Mutating a minibinder against a bacterial cupin

A tyrosine in the middle of three consecutive aromatic residues is the most distinctive feature of this site on a bacterial cupin. The three lie along a strand, with a glutamine just beyond them and a stretch from near the end of the chain close by. All structures and outcomes described here were predicted by computation, and none was measured in an experiment.

The target sequence was: MKATIKYFDKAQEYYFQEGCFITEVSNSSDDEGLSIVQARVEPGRTTAWHFLTESVERYVILEGCGEVELGKQEISRVKAGDVVIIPAGMLQRITNNGKQDLKFLAICSPRFKTESYREG

The 71-residue minibinder started as: MRIEVENISFENGIWEDRGLYLIYDDGKVIQVRLPGFTPEAVIEKALEVLKQFGFDPAKFKQQLIEAFERQ

Folding the sequences together gives this model.
């Protein structure tokens, strides 16, 4: 791997089927060990229950507040600065009950591949 | 609102994500990424997303079938 810069490009934001908007910051074969995206959850939305078969996923909360559910356990509240760490195979969803966007980085190790995503 | 469909490629080359664009009369565009392994699975997800945005998926079903199966 050689040193590189991955520039944030909001124009590349897309809606993903789990119910949030994604801007990929780094997710390519030049770094198989880790991927980074920004997730944006609109007010009043809850993402679909899902899990990743092969990656540990970390949410690093940047803005807003969320209510996260892991393995169908009780709701945990998170705010800017908090980190949620989700093992491979664990069901997850997050809700934005607030009035502004909930933004977090989703960091997967190894890097996210769409075939790892399962609804559940 | 109208829809447009195109292929979207990953940099790693493993899968081509199928893209759906929701184009509103005021010029707003929402890009939707629909990863899937078969045209049927991708079409099913596209219909779900249209429903999530408050549209009647039955009005778009034939257009989606033709667009995704021809790509």
């Amino acid at each position: 791997m050689k040193a590189t810069i991955k520039y944030f490009d909001k124009a590349q934001e897309y809606y993903f089927q789990e119910g949030c908007f994604i801007t990929e910051v780094s997710n390519s074969s030049d770094d198989e060990g880790l991927s980074i995206v920004q997730a944006r959850v609109e007010p009043g939305r809850t993402t679909a229950w899902h899990f990743l078969t092969e990656s540990v996923e970390r949410y690093v909360i940047l803005e807003g507040c969320g209510e996260v559910e892991l393995g169908k356990q009780e709701i945990s509240r998170v705010k800017a600065g908090d980190v949620v760490i989700i093992p491979a195979g664990m069901l997850q969803r997050i809700t934005n009950n607030g009035k502004q966007d909930l933004k977090f980085l989703a960091i997967c190790s190894p890097r996210f591949k769409t075939e790892s995503y399962r609804e559940g | 609102m109208r829809i447009e469909v195109e292929n979207i490629s990953f940099e790693n080359g493993i899968w081509e994500d199928r893209g759906l664009y929701l184009i509103y009369d005021d010029g707003k565009v929402i890009q939707v990424r629909l990863p899937g392994f078969t045209p049927e699975a991708v079409i099913e997800k596209a219909l779900e997303v249209l429903k999530q945005f408050g549209f009647d998926p039955a009005k778009f079903k034939q257009q989606l079938i033709e667009a995704f199966e021809r790509q």

That tyrosine is target Y15, flanked by Y14 and F16. The starting design had no reliable modelled placement against the target and served as the first running best. Every mutation below is in the binder, and each variant was made from, and compared with, the running best.

E11Q, in the binder's second strand, left the ranking about where it was. It removed a negative charge while preserving the side chain's size, but the binder still found no convincing position on the target.

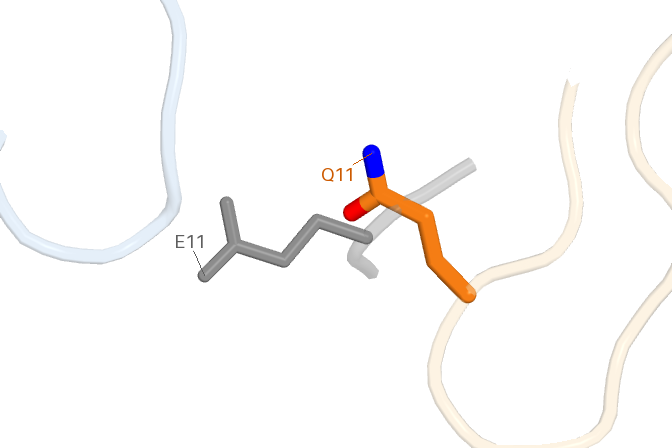
E11Q, with the old binder overlaid on the new pose and no target residue near enough to draw; close-ups show the old side chain in gray, the new in orange and target residues in blue. Only one of the repeated predictions is pictured each time, with dashes for its possible hydrogen bonds; the text counts only contacts that most of the models share.

V32F, in the fifth strand, ranked lower. A phenyl ring needs much more room than valine, but with neither design docked reliably, no contact could account for the decline.

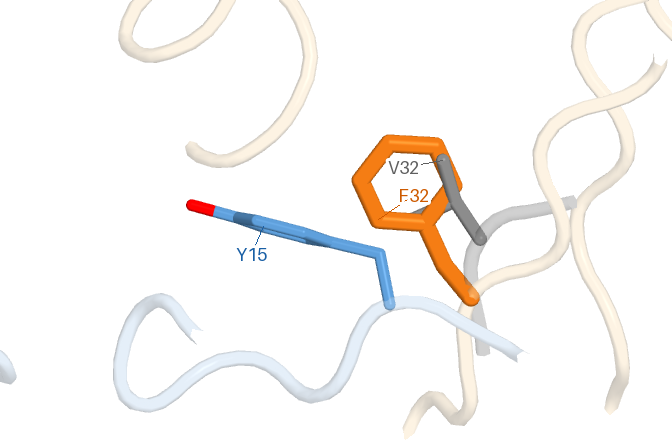
V32F, shown with target Y15.

Q52E, in the first helix, made no appreciable difference to predicted binding. Turning the amide into an acid left the placement as uncertain as before.

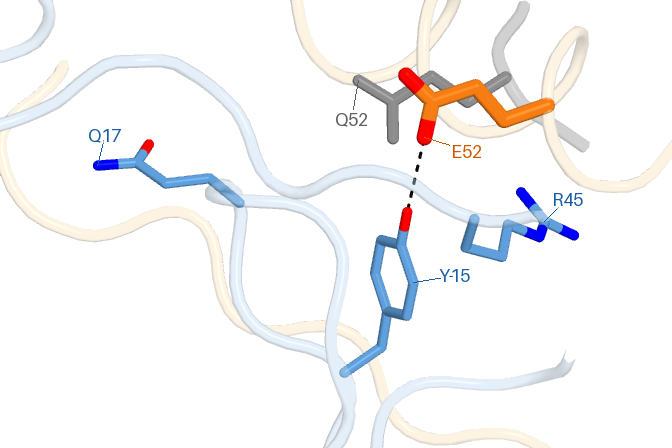
Q52E, shown with target Y15, Q17 and R45.

F53Y, at the next helical position, gave a poorer predicted binder. The added hydroxyl may have been awkward in a spot suited to a plain ring, though there was no dependable complex in which to check.

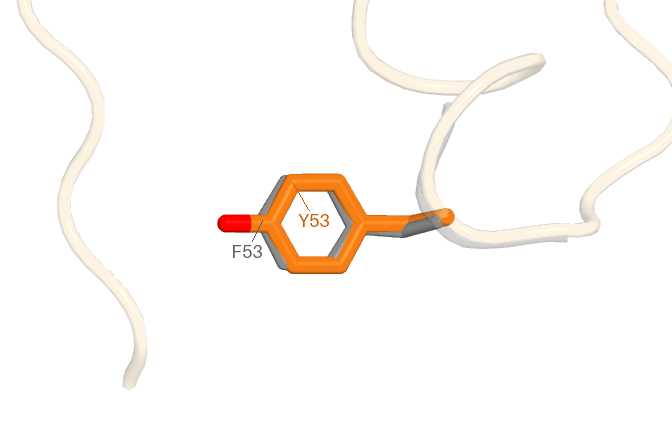
F53Y, with the old binder overlaid on the new pose and no target residue within drawing range.

With D17H/Q31W/Q52L, predicted affinity was essentially unchanged. These mutations put larger or less polar side chains into the third strand, fifth strand and first helix, and together they failed to settle the binder on the target.

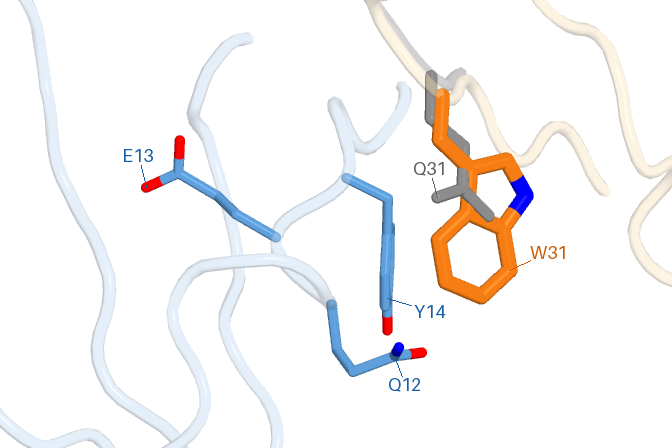
Q31W, shown with target Q12, E13 and Y14.

R33K, in the fifth strand, ranked about level with the running best. The positive charge was preserved and the docking remained unresolved, so the starting design still stood.

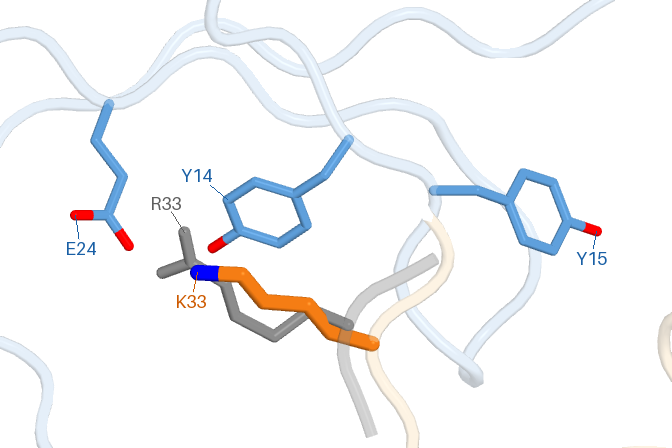
R33K, shown with target Y14, Y15 and E24.

Q31M improved the modelled interface and became the running best. The binder now had a defined position, with M31 lying against target Y14 and its backbone hydrogen-bonded to that of target Y15, as in the pairing of two strands. A flexible, nonpolar methionine can fit against a tyrosine ring, which may have helped the pairing form. The hydrogen bond itself required no particular side chain.

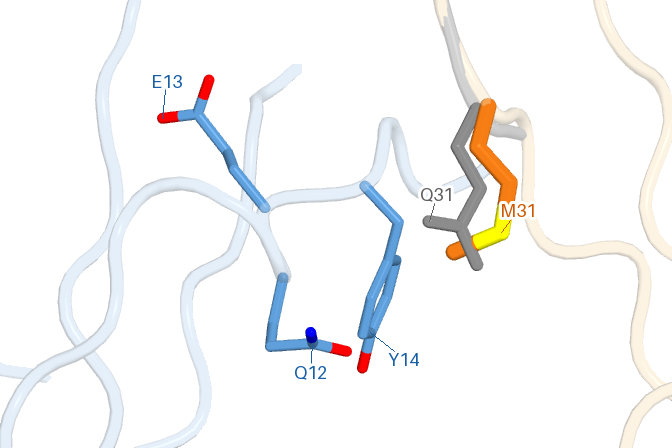
Q31M, shown with target Q12, E13 and Y14.

M31N/P35L/A58E raised predicted affinity by a large margin, and all three mutations were carried forward. N31 kept both the Y14 contact and the backbone bond to Y15, so methionine was not essential. At the far end of the fifth strand, P35 had touched only target F16, whereas L35 also reached T114 and Y117 and made a backbone hydrogen bond to Q17. E58, in the second helix, made no lasting target contact, just as alanine had made none.

The interface shifted around them. Binder R33 gained a backbone bond to target Q17, binder L34 settled against Q17, and binder F37 met target R118. Meanwhile binder F10 left target Y14 and E24, and binder E11 left target S28. Proline lacks a backbone NH and interrupts strand pairing, so P35L is a plausible source of the gain, but it was never tested alone.

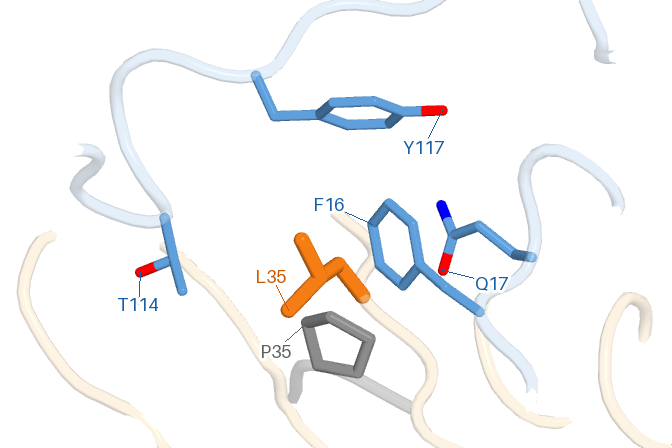
P35L, shown with target F16, Q17, T114 and Y117.

Predicted affinity fell sharply with I23V/R33E/L35T, and the binder lost its defined placement. R33 had lain across target Y14 and F16, hydrogen-bonded to Y14, paired its backbone with Y15 and Q17, and formed a salt bridge with E24. A glutamate there would be expected to repel E24, while threonine at 35 offered less nonpolar surface to F16 and Y117. I23, in the fourth strand, had no persistent target contact, but the damage could not be divided among the three.

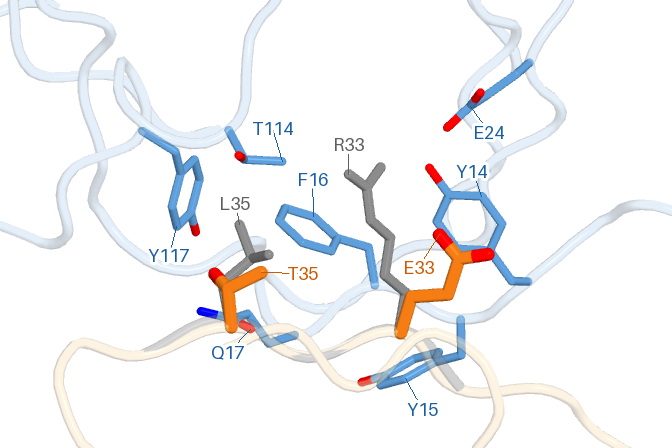
R33E and L35T, with the variant overlaid on the earlier design's pose and target Y14, Y15, F16, Q17, E24, T114 and Y117 drawn.

N31M/L34S/V49Y ranked far lower. No reliable complex remained. Methionine at 31 had worked earlier, which casts more suspicion on the other two mutations without proving either responsible. Serine removed most of the side chain that had rested on target Q17, and tyrosine put a large ring where V49, in the first helix, had fitted against target Y15.

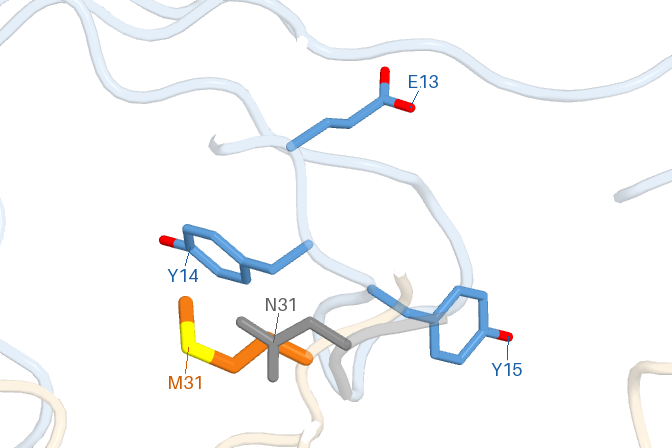
N31M, shown with target E13, Y14 and Y15.

F53Q alone made a much poorer predicted binder. F53 had nestled against target Y15 and F21, and with glutamine the binder no longer docked convincingly. A polar amide presumably could not replace the ring in this aromatic cluster. Together with the earlier F53Y result, this suggested a preference for a ring with no polar group.

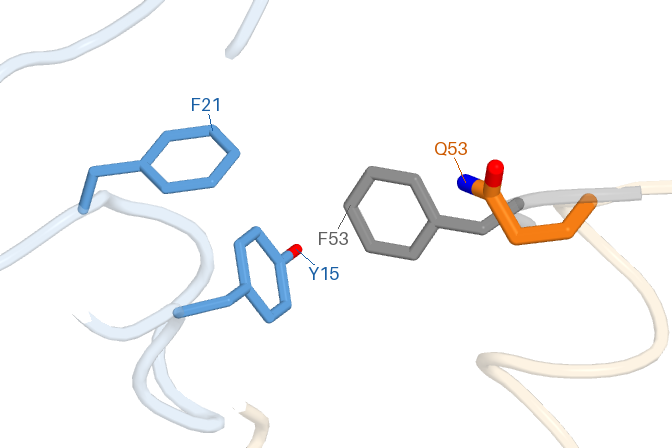
F53Q, with the variant overlaid on the earlier design's pose and target Y15 and F21 drawn.

The modelled interface deteriorated greatly with L34F. Leucine had sat firmly against target Q17, but phenylalanine only grazed it. Next door, binder R33 lost its hydrogen bond to target Y14 and its contact with F16, suggesting that the bulkier ring disturbed the seating of the strand.

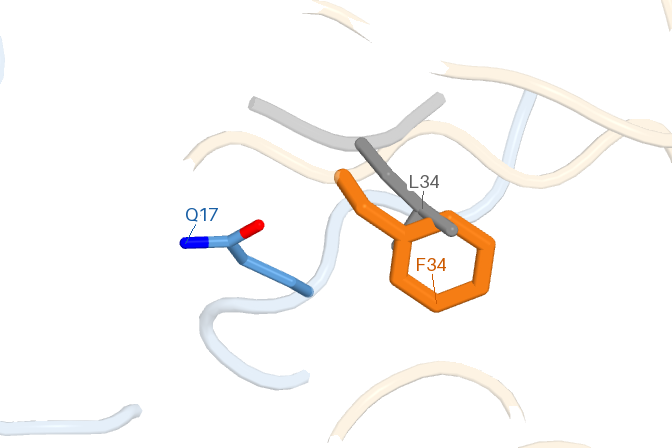
L34F, shown with target Q17.

K28S, near the start of the fifth strand, had no real effect on the ranking. Neither lysine nor serine engaged the target consistently, and the long charged side chain appeared dispensable.

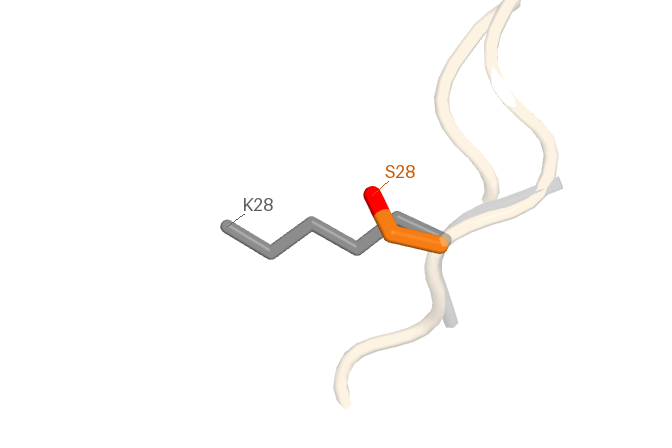
K28S, with no target residue close enough to be drawn.

Predicted affinity rose with D17L, which joined the running best. Neither side chain at this third-strand position stayed in contact with the target, although binder N12, in a loop, now touched target E115. Leucine suits a strand better than aspartate does, so the benefit may have come indirectly through the binder's own sheet.

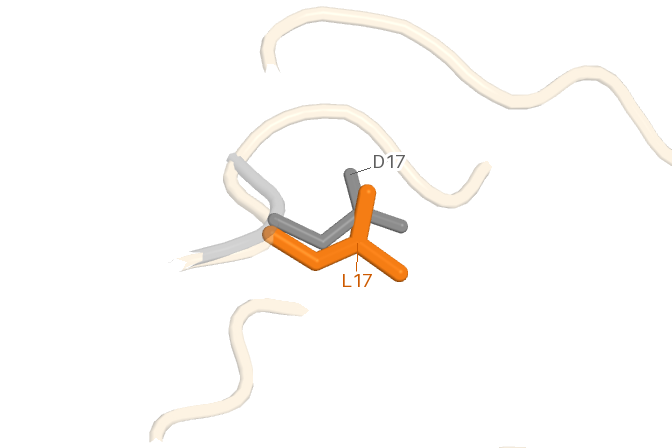
D17L, with no target residue within drawing range.

E16L/R33I/L34F ranked lower than the new running best. In the third strand, L16 made fuller contact with target T114 than glutamate had, and F34 this time stayed against Q17. I33 retained the packing on target Y14 and F16 and the backbone bonds to Y15 and Q17, but could supply neither the hydrogen bond to Y14 nor the salt bridge to E24. Binder N12 also parted from target E115. Losing the arginine's polar interactions may have mattered, but L34F had already done harm on its own.

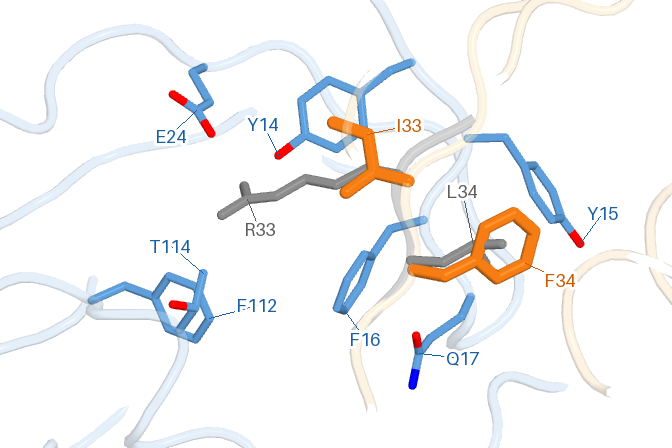
R33I and L34F, shown with target Y14, Y15, F16, Q17, E24, F112 and T114.

G19N, in the fourth strand, was a better predicted binder and was kept. The contacts offered no explanation, since neither residue held on to the target. Replacing glycine restricts the backbone and might have steadied the fold.

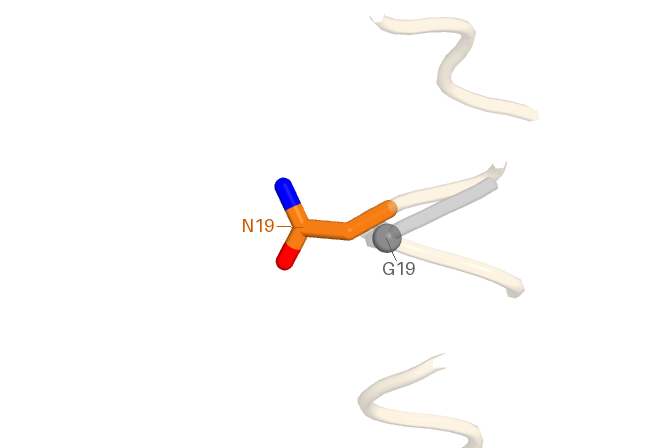
G19N, with no target residue near enough to be drawn.

L35I left predicted affinity about the same, and leucine stayed. Isoleucine reproduced the contacts with target F16, T114 and Y117 and the backbone bond to Q17, so this spot seemed to accept either branching pattern.

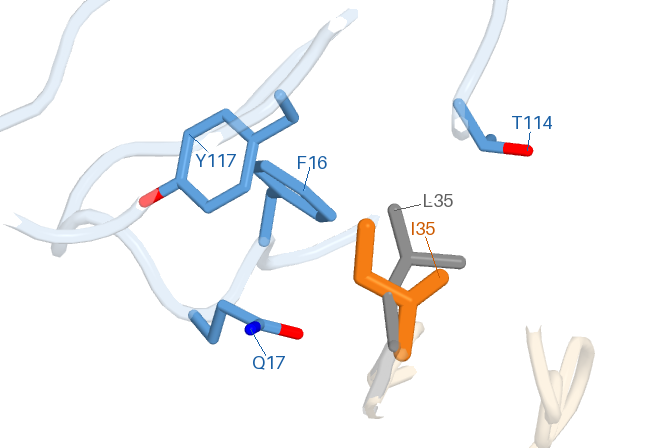
L35I, shown with target F16, Q17, T114 and Y117.

I30M, in the fifth strand, neither raised nor lowered the ranking appreciably and was not retained. I30 had only brushed target Y15 and F21. Methionine reached F21 properly, but binder F53 lost its hold on that same ring, so one contact was apparently traded for another.

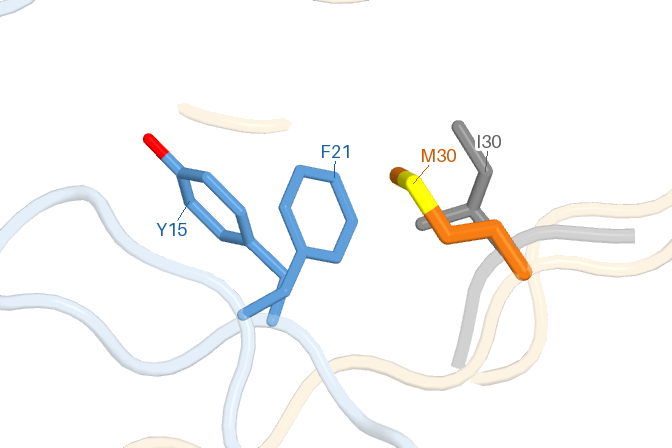
I30M, shown with target Y15 and F21.

The best design overall carried D17L/G19N/Q31N/P35L/A58E. It ranked far higher than the start and had a confidently predicted interface.

Its sequence was: MRIEVENISFENGIWELRNLYLIYDDGKVINVRLLGFTPEAVIEKALEVLKQFGFDPEKFKQQLIEAFERQ

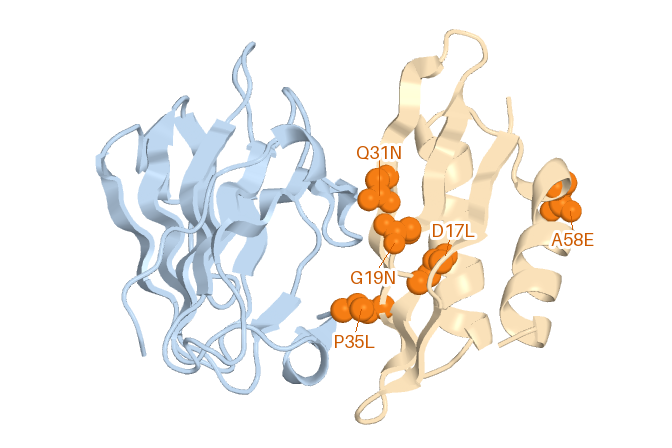
The whole final complex, with the target in pale blue, the binder in pale orange and side chains that differ from the start as orange spheres.

For this target, the predictions favored a binder strand, here residues 31 to 35, paired through its backbone with target Y15 and Q17. Position 31 accepted methionine or asparagine against target Y14. The best design had valine at 32 against Y15, and arginine at 33 spanning Y14 and F16 to reach E24. Leucine suited position 34 beside Q17, and leucine or isoleucine suited position 35 against F16, T114 and Y117.

From the binder's first helix, the predictions favored phenylalanine at 53 against target Y15 and F21, with V49 and a hydrogen bond from Q52 also engaging Y15. Around the edge, in contacts never tested by mutation, binder K45 touched target Q17 and formed a salt bridge with E119, binder F37 met R118, and binder N12 and I14 met E115. Away from the interface, leucine at 17 and asparagine at 19 were preferred.

The clearest things to avoid, by these predictions, were phenylalanine at 32 or 34 and glutamine or tyrosine at 53. Proline or threonine at 35, loss of the positive charge at 33, serine at 34 and tyrosine at 49 also looked unfavorable, though each was judged only alongside other mutations.